Reading a minibinder's interface with a Methanocella protein

The target is a cysteine-rich small domain-containing protein from Methanocella, or possibly one domain of it: MRYYVKNKTLVIKGDFDGISTGINGGRGRVRTVINHEVGKNFNEPDPMQYLDGVADSLAVERPYFGFMTAVHMTNLCIVSDRLVTAFITAGVSNQCHDPGVPGTINILLVIPGRMTEGALSSAIITATEAKAKALFEMGFDFTGTTTDAVAVLTEPRETGICEPPRYEYSGTATEIGQSIYRCVKKGVTEGIKRQHRIGEESALRSRLFVLASGDDGFRWIEFPPEKRGKGACKYYPCHYEGQDCTYCFCPLYPCEDPELGEWIMSSSGCPVWGCKDCTLLHHPEAAKHLTKHPEAPVAELKKIRASNGTQ

The starting design is a minibinder of 70 residues: DREAIYLEVFKILLKSKKEPDPDPDDTNEVVSLFEDGNKLKEAEKILRDKKVEDEIVQEVLDYFKKKANQ

Predicted starting complex, target first:
């Protein structure tokens, strides 16, 4: 799986077996999922044709699942743990049944593994329960907006050290269901706060990748441009003096490049992509390039590092 | 505490049919006016300049009056 944001569009690339309630949705295999930001006055008579134009402009691989949102793509929340990565844009400005006013909560789940047909369907229920709980905990009296959508995308990882997991069930009684529930509840809550500037931290209009890692499996990472090196965190320099820290939580993880890392068995028995000594995106010119060209392949970034002669 | 007040004002404003997407800058200013001495007339003016419905404006002002008595 690879993801990036370009031209107000989240692009998620892979070879997915999935289900989606959005545009071009249903049950099937897809190469791409896109979530595209539109203006509040969006009123295209053929939204599927419009989104096909966006997909063409981004040269995405087909077939694809599509989504649109009035949420600013800079307010995208990427929430992950060991089992699930959730890509969430969440806004509540259109709770009215007015067909001309877009607003939505879009939930895109990527699960490394396999799911039964029942587990795929049940994951939509689990995600919807988590969304509704987030809204109620914030004190809203509704369970969603008029245009909410969910996608569940599976892609088994070929690690070479174990078989990919297979999930027969995905309700909250299962580990995968608990992971979906936690990630979605967190992402909807924080997504709404970011979109509507609720709280002091949300008022900063932070952008780009918000990755979760911590004691609850979540911790917000802010990428303010002012502190990209020394002073960016208390562990600077974790690799070398002068390193760039913009992509400290690597957006390419797990990149599966054998020159940059390897699959290792964790103490929990789950494979982990080990890349602790990788400095690719700590190279300032590689980080700048990825910021300008978020779709850039790993090989291109490696060439930029080599061309600039830093040892 | 400020986040809780902001959220309650935001939920009230979200009921508007004319302005269903409350401007965060206006919402912040309205909450600041409440916190800076309960300046209800100034808060009301901001909301009415944004064409918020009379009943929604009154609900915000009633919330502020109730909160000020706590």
């Amino acid at each position: 799986m690879r993801y990036y944001v370009k031209n107000k569009t989240l692009v998620i690339k892979g070879d997915f077996d999935g289900i989606s309630t959005g545009i071009n949705g249903g049950r099937g295999r897809v190469r791409t999922v896109i979530n595209h930001e539109v203006g509040k006055n969006f009123n295209e008579p053929d939204p599927m044709q419009y989104l096909d134009g966006v997909a063409d402009s981004l040269a995405v691989e087909r077939p694809y699942f599509g989504f649109m949102t009035a949420v600013h793509m800079t307010n995208l929340c990427i929430v992950s743990d060991r089992l699930v990565t959730a890509f969430i844009t969440a806004g509540v400005s259109n709770q009215c049944h007015d067909p001309g006013v877009p607003g939505t909560i879009n939930i895109l789940l990527v699960i490394p593994g396999r799911m039964t047909e029942g587990a795929l369907s049940s994951a939509i229920i689990t995600a919807t329960e988590a969304k509704a709980k987030a809204l109620f905990e914030m004190g809203f009296d509704f369970t969603g907006t008029t245009t909410d959508a969910v996608a569940v995308l599976t892609e088994p990882r070929e690690t070479g050290i174990c078989e990919p997991p297979r999930y027969e069930y995905s309700g909250t009684a299962t580990e995968i269901g608990q992971s979906i529930y936690r990630c979605v509840k967190k992402g909807v809550t924080e997504g709404i706060k970011r979109q509507h500037r609720i709280g002091e931290e949300s008022a900063l209009r932070s952008r780009l990748f918000v990755l979760a890692s911590g004691d609850d499996g979540f911790r917000w990472i802010e990428f303010p441009p002012e502190k990209r090196g020394k002073g960016a965190c208390k562990y600077y320099p974790c690799h070398y003096e002068g390193q760039d820290c913009t992509y400290c939580f690597c957006p390419l993880y797990p990149c599966e490049d054998p020159e940059l890392g390897e699959w290792i068995m964790s103490s929990s028995g789950c494979p982990v992509w080990g890349c602790k000594d990788c400095t690719l995106l700590h190279h300032p010119e590689a980080a700048k390039h990825l910021t300008k060209h978020p779709e850039a392949p790993v090989a291109e970034l490696k060439k930029i590092r080599a061309s600039n002669g830093t040892q | 505490d400020r986040e809780a007040i902001y959220l309650e004002v935001f939920k009230i404003l979200l009921k508007s049919k004319k302005e269903p997407d409350p401007d965060p800058d206006d919402t912040n200013e309205v909450v600041s006016l409440f916190e800076d001495g309960n300046k209800l007339k100034e808060a009301e003016k901001i909301l009415r300049d944004k064409k918020v419905e009379d009943e929604i404006v009154q609900e915000v002002l009633d919330y502020f009056k109730k909160k000020a008595n706590q």

Every structure and binding outcome described here comes from computational prediction, and none from measurement.

The site is built mostly from target loops, with Met138, Lys193 and His196 supplied by helices. Along the binder's first helix, Tyr6, Leu7, Phe10 and Leu14 cover a largely nonpolar surface that includes target Val92, Met138, Phe140, Phe142 and Ile198. On the same helix, Glu3 forms a salt bridge with target Lys193, and Lys11 hydrogen-bonds to the backbone of target Gly139. Binder Asp21, in the following loop, lies against target Ser93, while Pro24 and Asp25 of the second helix meet target Arg197.

Each round makes changes to the baseline, the best design so far. Changes always concern the binder: p.Asp21Glu means that its aspartate at position 21 becomes glutamate.

Round 1. With p.Asp21Glu in the loop and p.Asn28Leu in the second helix, computed binding goes down sharply. In the baseline, Asp21 rests on target Ser93 and Asn28 just grazes target Arg197. The variant cannot be placed reliably on the target, so it has no new contacts to read. The modest old contacts do not explain so large a loss, and neither change can be singled out. Both are dropped.

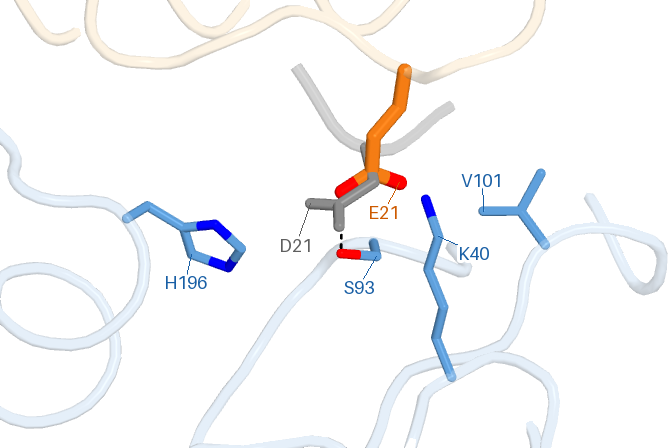
The change p.Asp21Glu, with the old side chain in gray, the new one in orange, and target Lys40, Ser93, Val101 and His196 in blue. Each close-up shows one of several predicted models, with close polar atoms joined by dashes; a bond that most other predictions lack is treated as absent in the text.

Round 2. Pairing p.Phe10Trp in the first helix with p.Asp21Phe in the loop makes predicted binding weaker. Phe10 normally sits among target Val92, Phe140 and His196, and Asp21 beside target Ser93, but the variant's position is uncertain. Tryptophan may be too bulky for that space, or phenylalanine may suit the loop poorly. The starting design remains the baseline.

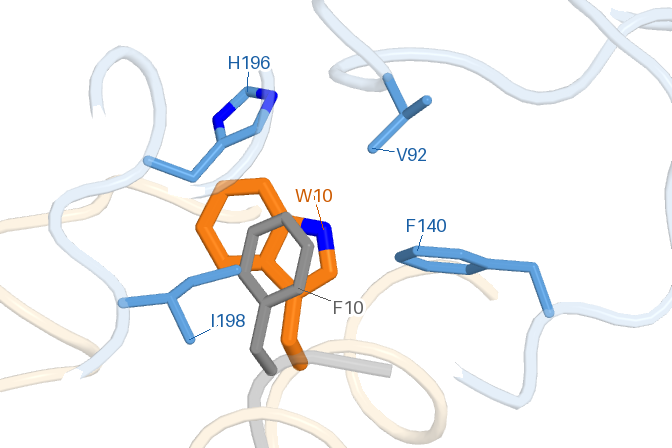
The change p.Phe10Trp among target Val92, Phe140, His196 and Ile198.

Round 3. The single change p.Leu14Thr, in the first helix, leaves predicted binding much weaker. Leu14 touches target Val92, Ser93, Gln95, Phe140 and Phe142, whereas threonine yields no dependable complex. Threonine is shorter, more polar and less favorable in a helix, so it probably covers the target's aromatic rings poorly. Leucine stays.

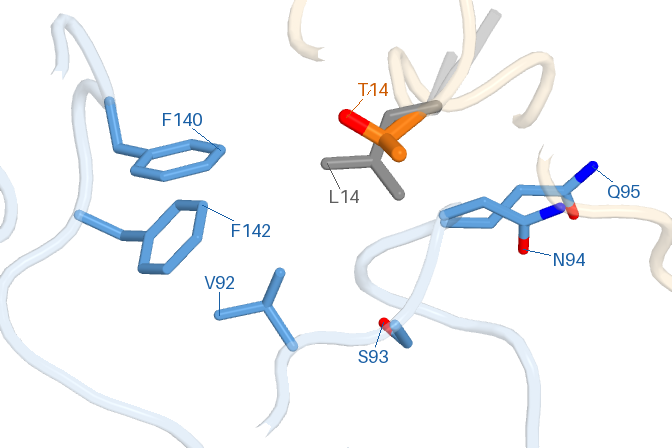
The change p.Leu14Thr with target Val92, Ser93, Asn94, Gln95, Phe140 and Phe142.

Round 4. After p.Phe10Gln alone, computed binding goes down steeply. The ring that lay against target Val92, Phe140 and His196 is gone, and the binder has no well-defined placement. A flexible, polar amide is presumably a poor substitute for a broad nonpolar face, since burying it is costly without hydrogen-bond partners. The baseline keeps Phe10.

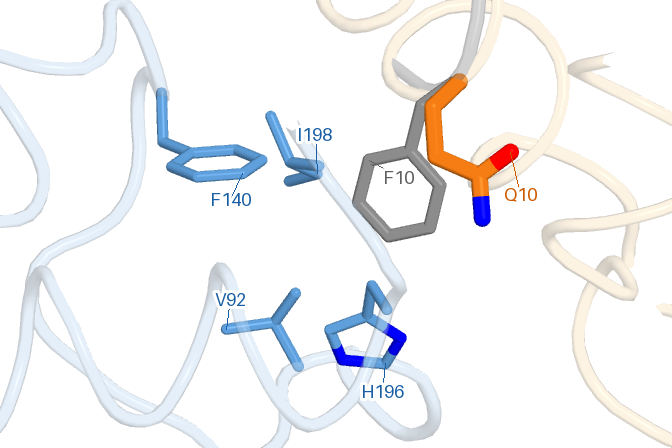
The p.Phe10Gln variant laid onto the baseline's pose, with target Val92, Phe140, His196 and Ile198.

Round 5. Early in the first helix, p.Glu3Asp makes predicted binding weaker. Aspartate keeps the contact with target Gly199 but loses the salt bridge to target Lys193. Both side chains are negative, so the likely issue is reach: aspartate is one methylene group shorter. Glu3 is retained.

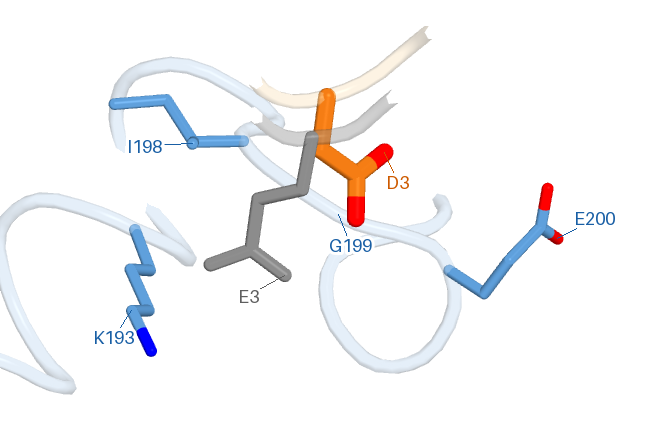
The change p.Glu3Asp beside target Lys193, Ile198, Gly199 and Glu200.

Round 6. With p.Glu19Asn in the loop, computed binding goes up. Neither residue makes a lasting contact with the target, and elsewhere binder Leu14 stops touching target Ser93, so the contacts do not explain the gain. Removing a negative charge from an acidic stretch might help the loop adopt a suitable shape. This variant becomes the baseline.

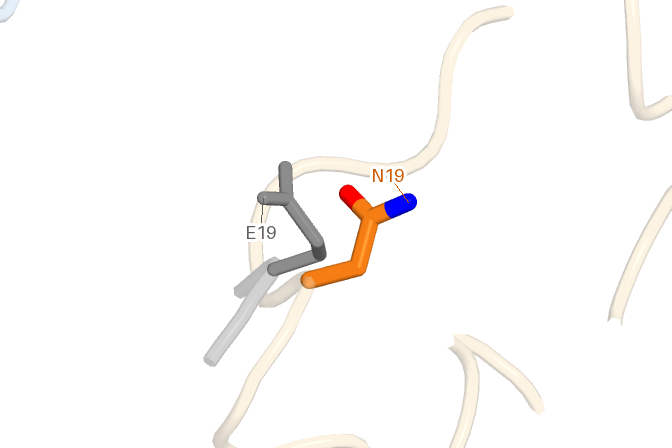
The change p.Glu19Asn, with no target residue near enough to be drawn.

Round 7. Together, p.Lys11Ile in the first helix and p.Asp36Glu in the second give stronger predicted binding. In the current baseline, Lys11 hydrogen-bonds to the backbone of target Met138 and Gly139 and lies against Gly139 and Phe140. Ile11 gives up those bonds but keeps the packing, while binder position 36 has no persistent target contact before or after. A nonpolar side chain may suit the surface around target Phe140, although the pair does not isolate that effect. Both changes are carried forward.

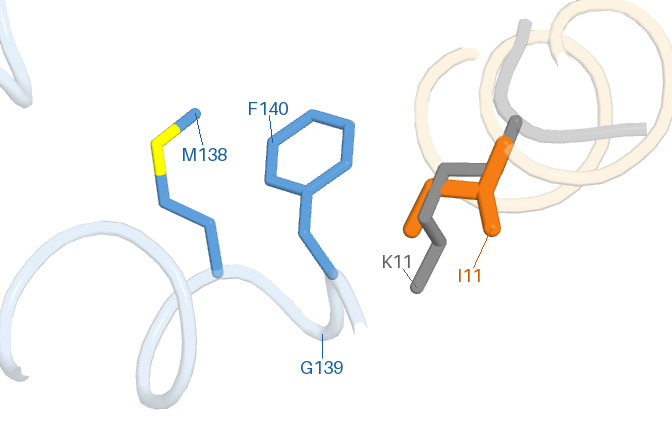
The change p.Lys11Ile next to target Met138, Gly139 and Phe140.

Round 8. Introducing p.Glu3Pro sends computed binding far down. Glu3 pairs with target Lys193 and touches Ile198 and Gly199, whereas Pro3 holds no consistent contact. The binder also shifts, and its Phe10 loses contact with target Ile198. As with aspartate, the lost salt bridge is a plausible cause, here perhaps compounded by lost packing and proline's constraint on the backbone. The change is discarded.

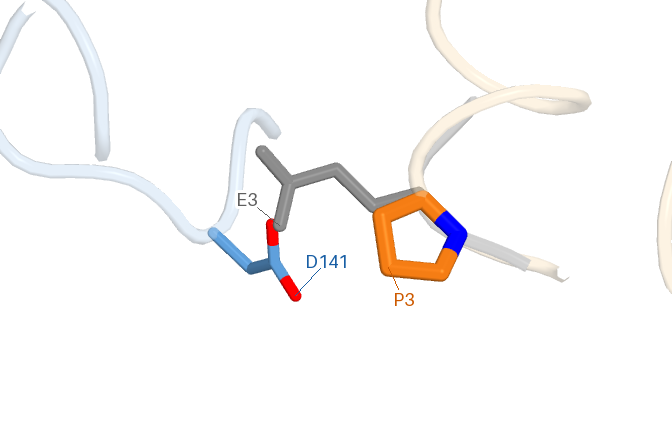
The change p.Glu3Pro, with the old binder laid onto the new pose and target Asp141 drawn.

Round 9. When p.Phe10Arg and p.Ile11Gln are combined, predicted binding is much weaker. In the baseline, Phe10 contacts target Val92, Phe140, His196 and Ile198, and Ile11 covers target Gly139 and Phe140. No trustworthy arrangement emerges for the variant. Charged and polar groups probably match this nonpolar patch badly, though the share of each is unknown. Neither is kept.

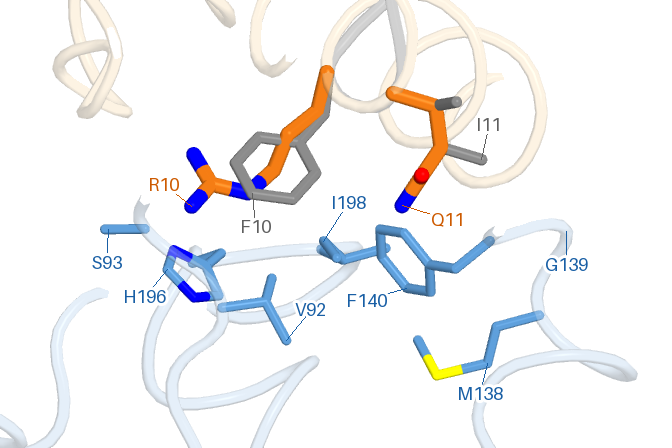
The variant with p.Phe10Arg and p.Ile11Gln laid onto the baseline's pose, near target Val92, Gly139, Phe140, His196 and Ile198.

Round 10. On its own, p.Phe10Ala brings computed binding down by a wide margin. The prediction no longer settles on a placement for the binder. Alanine is nonpolar and favors helices, but its methyl group is unlikely to span target Val92, Phe140, His196 and Ile198 as the ring does. Read alongside round 4, this suggests that the position needs bulk as well as nonpolar character. The baseline stands.

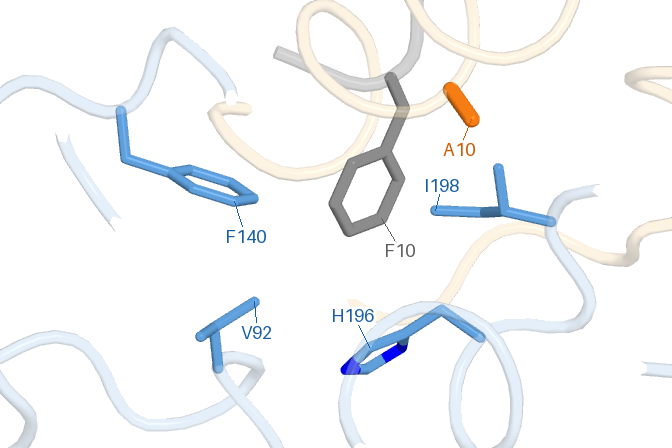
The change p.Phe10Ala facing target Val92, Phe140, His196 and Ile198.

Round 11. The first-helix changes p.Glu3Leu and p.Leu7Val make predicted binding far weaker. Beforehand, Glu3 bridges to target Lys193 and Leu7 rests on target Met138 and Ile198; afterwards, the complex is too uncertain to interpret. Leucine cannot form a salt bridge, and valine has less reach than leucine, so either change could contribute. Both are set aside.

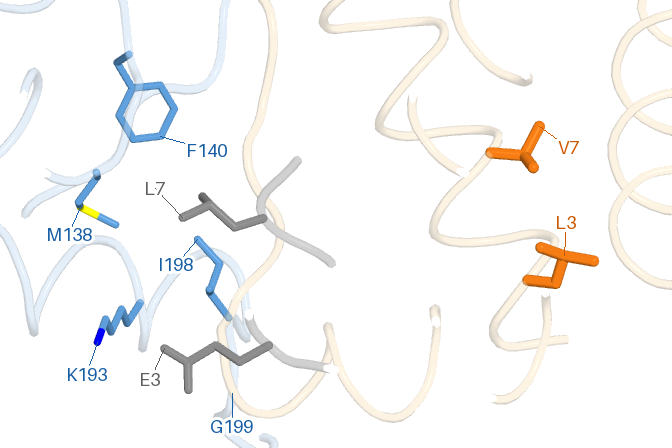
The variant with p.Glu3Leu and p.Leu7Val laid onto the baseline's pose, with target Met138, Phe140, Lys193, Ile198 and Gly199.

Round 12. With p.Pro20Asp in the loop and p.Pro24Tyr in the second helix, computed binding goes down heavily. Pro20 lies against target Asn94 and Gln95, and its backbone hydrogen-bonds to that of Asn94, whereas Asp20 only brushes Asn94. Tyr24 still touches target Arg197, but binder Asp25 loses its salt bridge to that arginine. One or both prolines may hold this stretch in shape, since their rings restrict backbone motion. Both prolines stay.

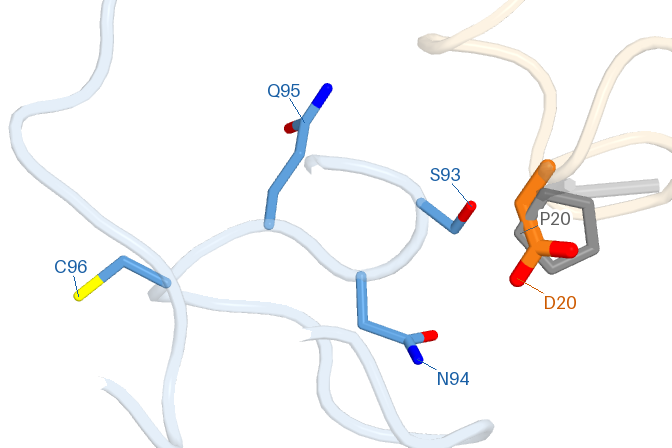
The change p.Pro20Asp alongside target Ser93, Asn94, Gln95 and Cys96.

Round 13. With p.Lys17Ile in the loop and p.Thr27Ile in the second helix, predicted binding is stronger. Neither old residue has a stable target contact; Ile17 makes only a glancing one with target Gln95, and Ile27 gains none. That is too little to explain the result, though added nonpolar bulk might steady the binder's own fold. The pair enters the baseline with its separate effects unresolved.

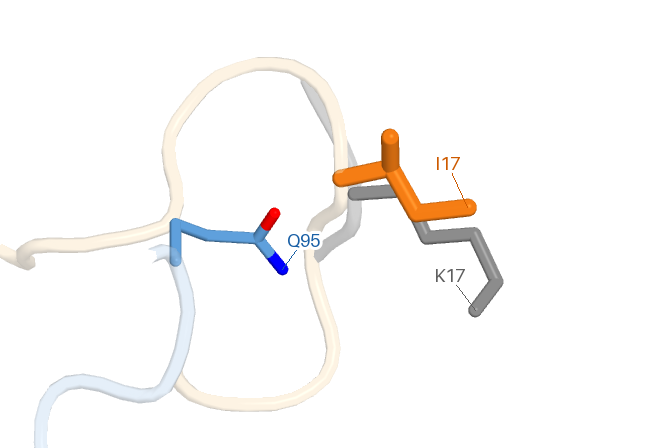
The change p.Lys17Ile near target Gln95.

Round 14. Combining p.Glu3Leu with p.Phe10Tyr drives computed binding sharply down. The variant has no reliable bound position. Leucine removes the charge that pairs with target Lys193, and tyrosine adds a hydroxyl to the ring that sits among target Val92, Phe140, His196 and Ile198. Because position 3 is sensitive by itself, this round cannot show whether tyrosine alone is tolerated. Neither change is adopted.

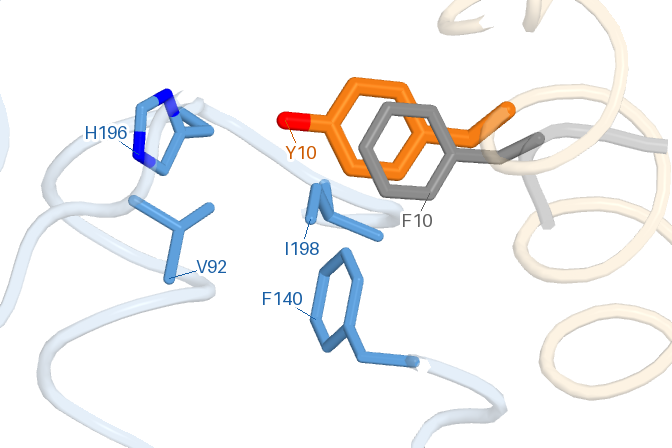
The change p.Phe10Tyr with target Val92, Phe140, His196 and Ile198.

Round 15. The reversal p.Ile11Lys, joined by p.Pro20Ala in the loop, gives weaker predicted binding. Lys11 keeps the packing on target Gly139 and Phe140 and regains a hydrogen bond to the Gly139 backbone. Pro20 in this baseline touches target Gln95, while Ala20 instead meets target Asn94 and forms a backbone hydrogen bond with it. Elsewhere, binder Leu7 loses target Met138. Lost packing or a looser loop may outweigh the added hydrogen bonds, and the baseline is unchanged.

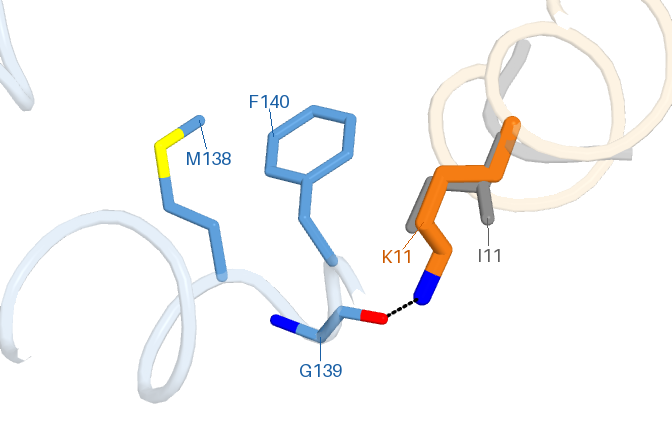
The change p.Ile11Lys beside target Met138, Gly139 and Phe140.

The best design overall comes from round 13 and carries p.Lys11Ile, p.Lys17Ile, p.Glu19Asn, p.Thr27Ile and p.Asp36Glu. Its predicted binding is much stronger than the starting design's, and its interface is modelled with confidence.

Its sequence is: DREAIYLEVFIILLKSIKNPDPDPDDINEVVSLFEEGNKLKEAEKILRDKKVEDEIVQEVLDYFKKKANQ

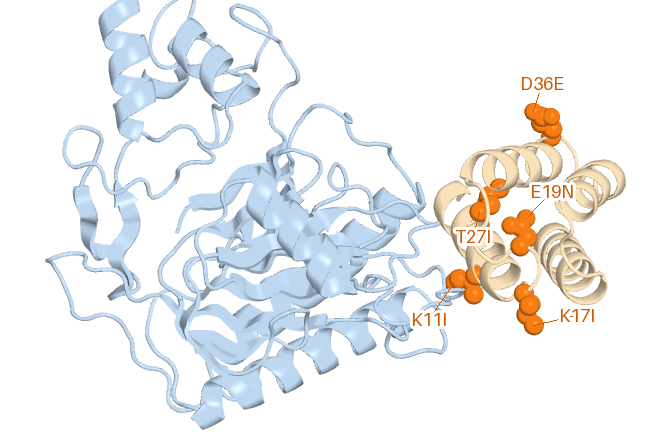
The whole final complex, with the target in pale blue, the binder in pale orange and the side chains that differ from the start as orange spheres.

Against this target, the predictions favor a helix with a substantial nonpolar face. Binder Phe10 supplies an aromatic ring against target Val92, Phe140, His196 and Ile198, and Leu14 covers target Val92, Phe140 and Phe142. At binder position 3 they favor glutamate, an acid long enough to reach target Lys193. Single changes support all three preferences.

The remaining assignments are less certain, resting on paired changes or on modelled contacts alone. Binder Leu7 and Ile11 extend the nonpolar face, and Tyr6 lies on target Arg197 and Ile198 while hydrogen-bonding to the His196 backbone. Binder Pro20 and Pro24 rest on target Gln95 and Arg197, and the acidic Asp21 and Asp25 form salt bridges with target Lys40 and Arg197, respectively.

The predictions argue against small or polar side chains at binder positions 10 and 14, against shortening or removing the acid at position 3, and against replacing Pro20 and Pro24 together. They favor keeping these contacts intact and varying residues at the edge of the interface or away from it, where the computed gains arise.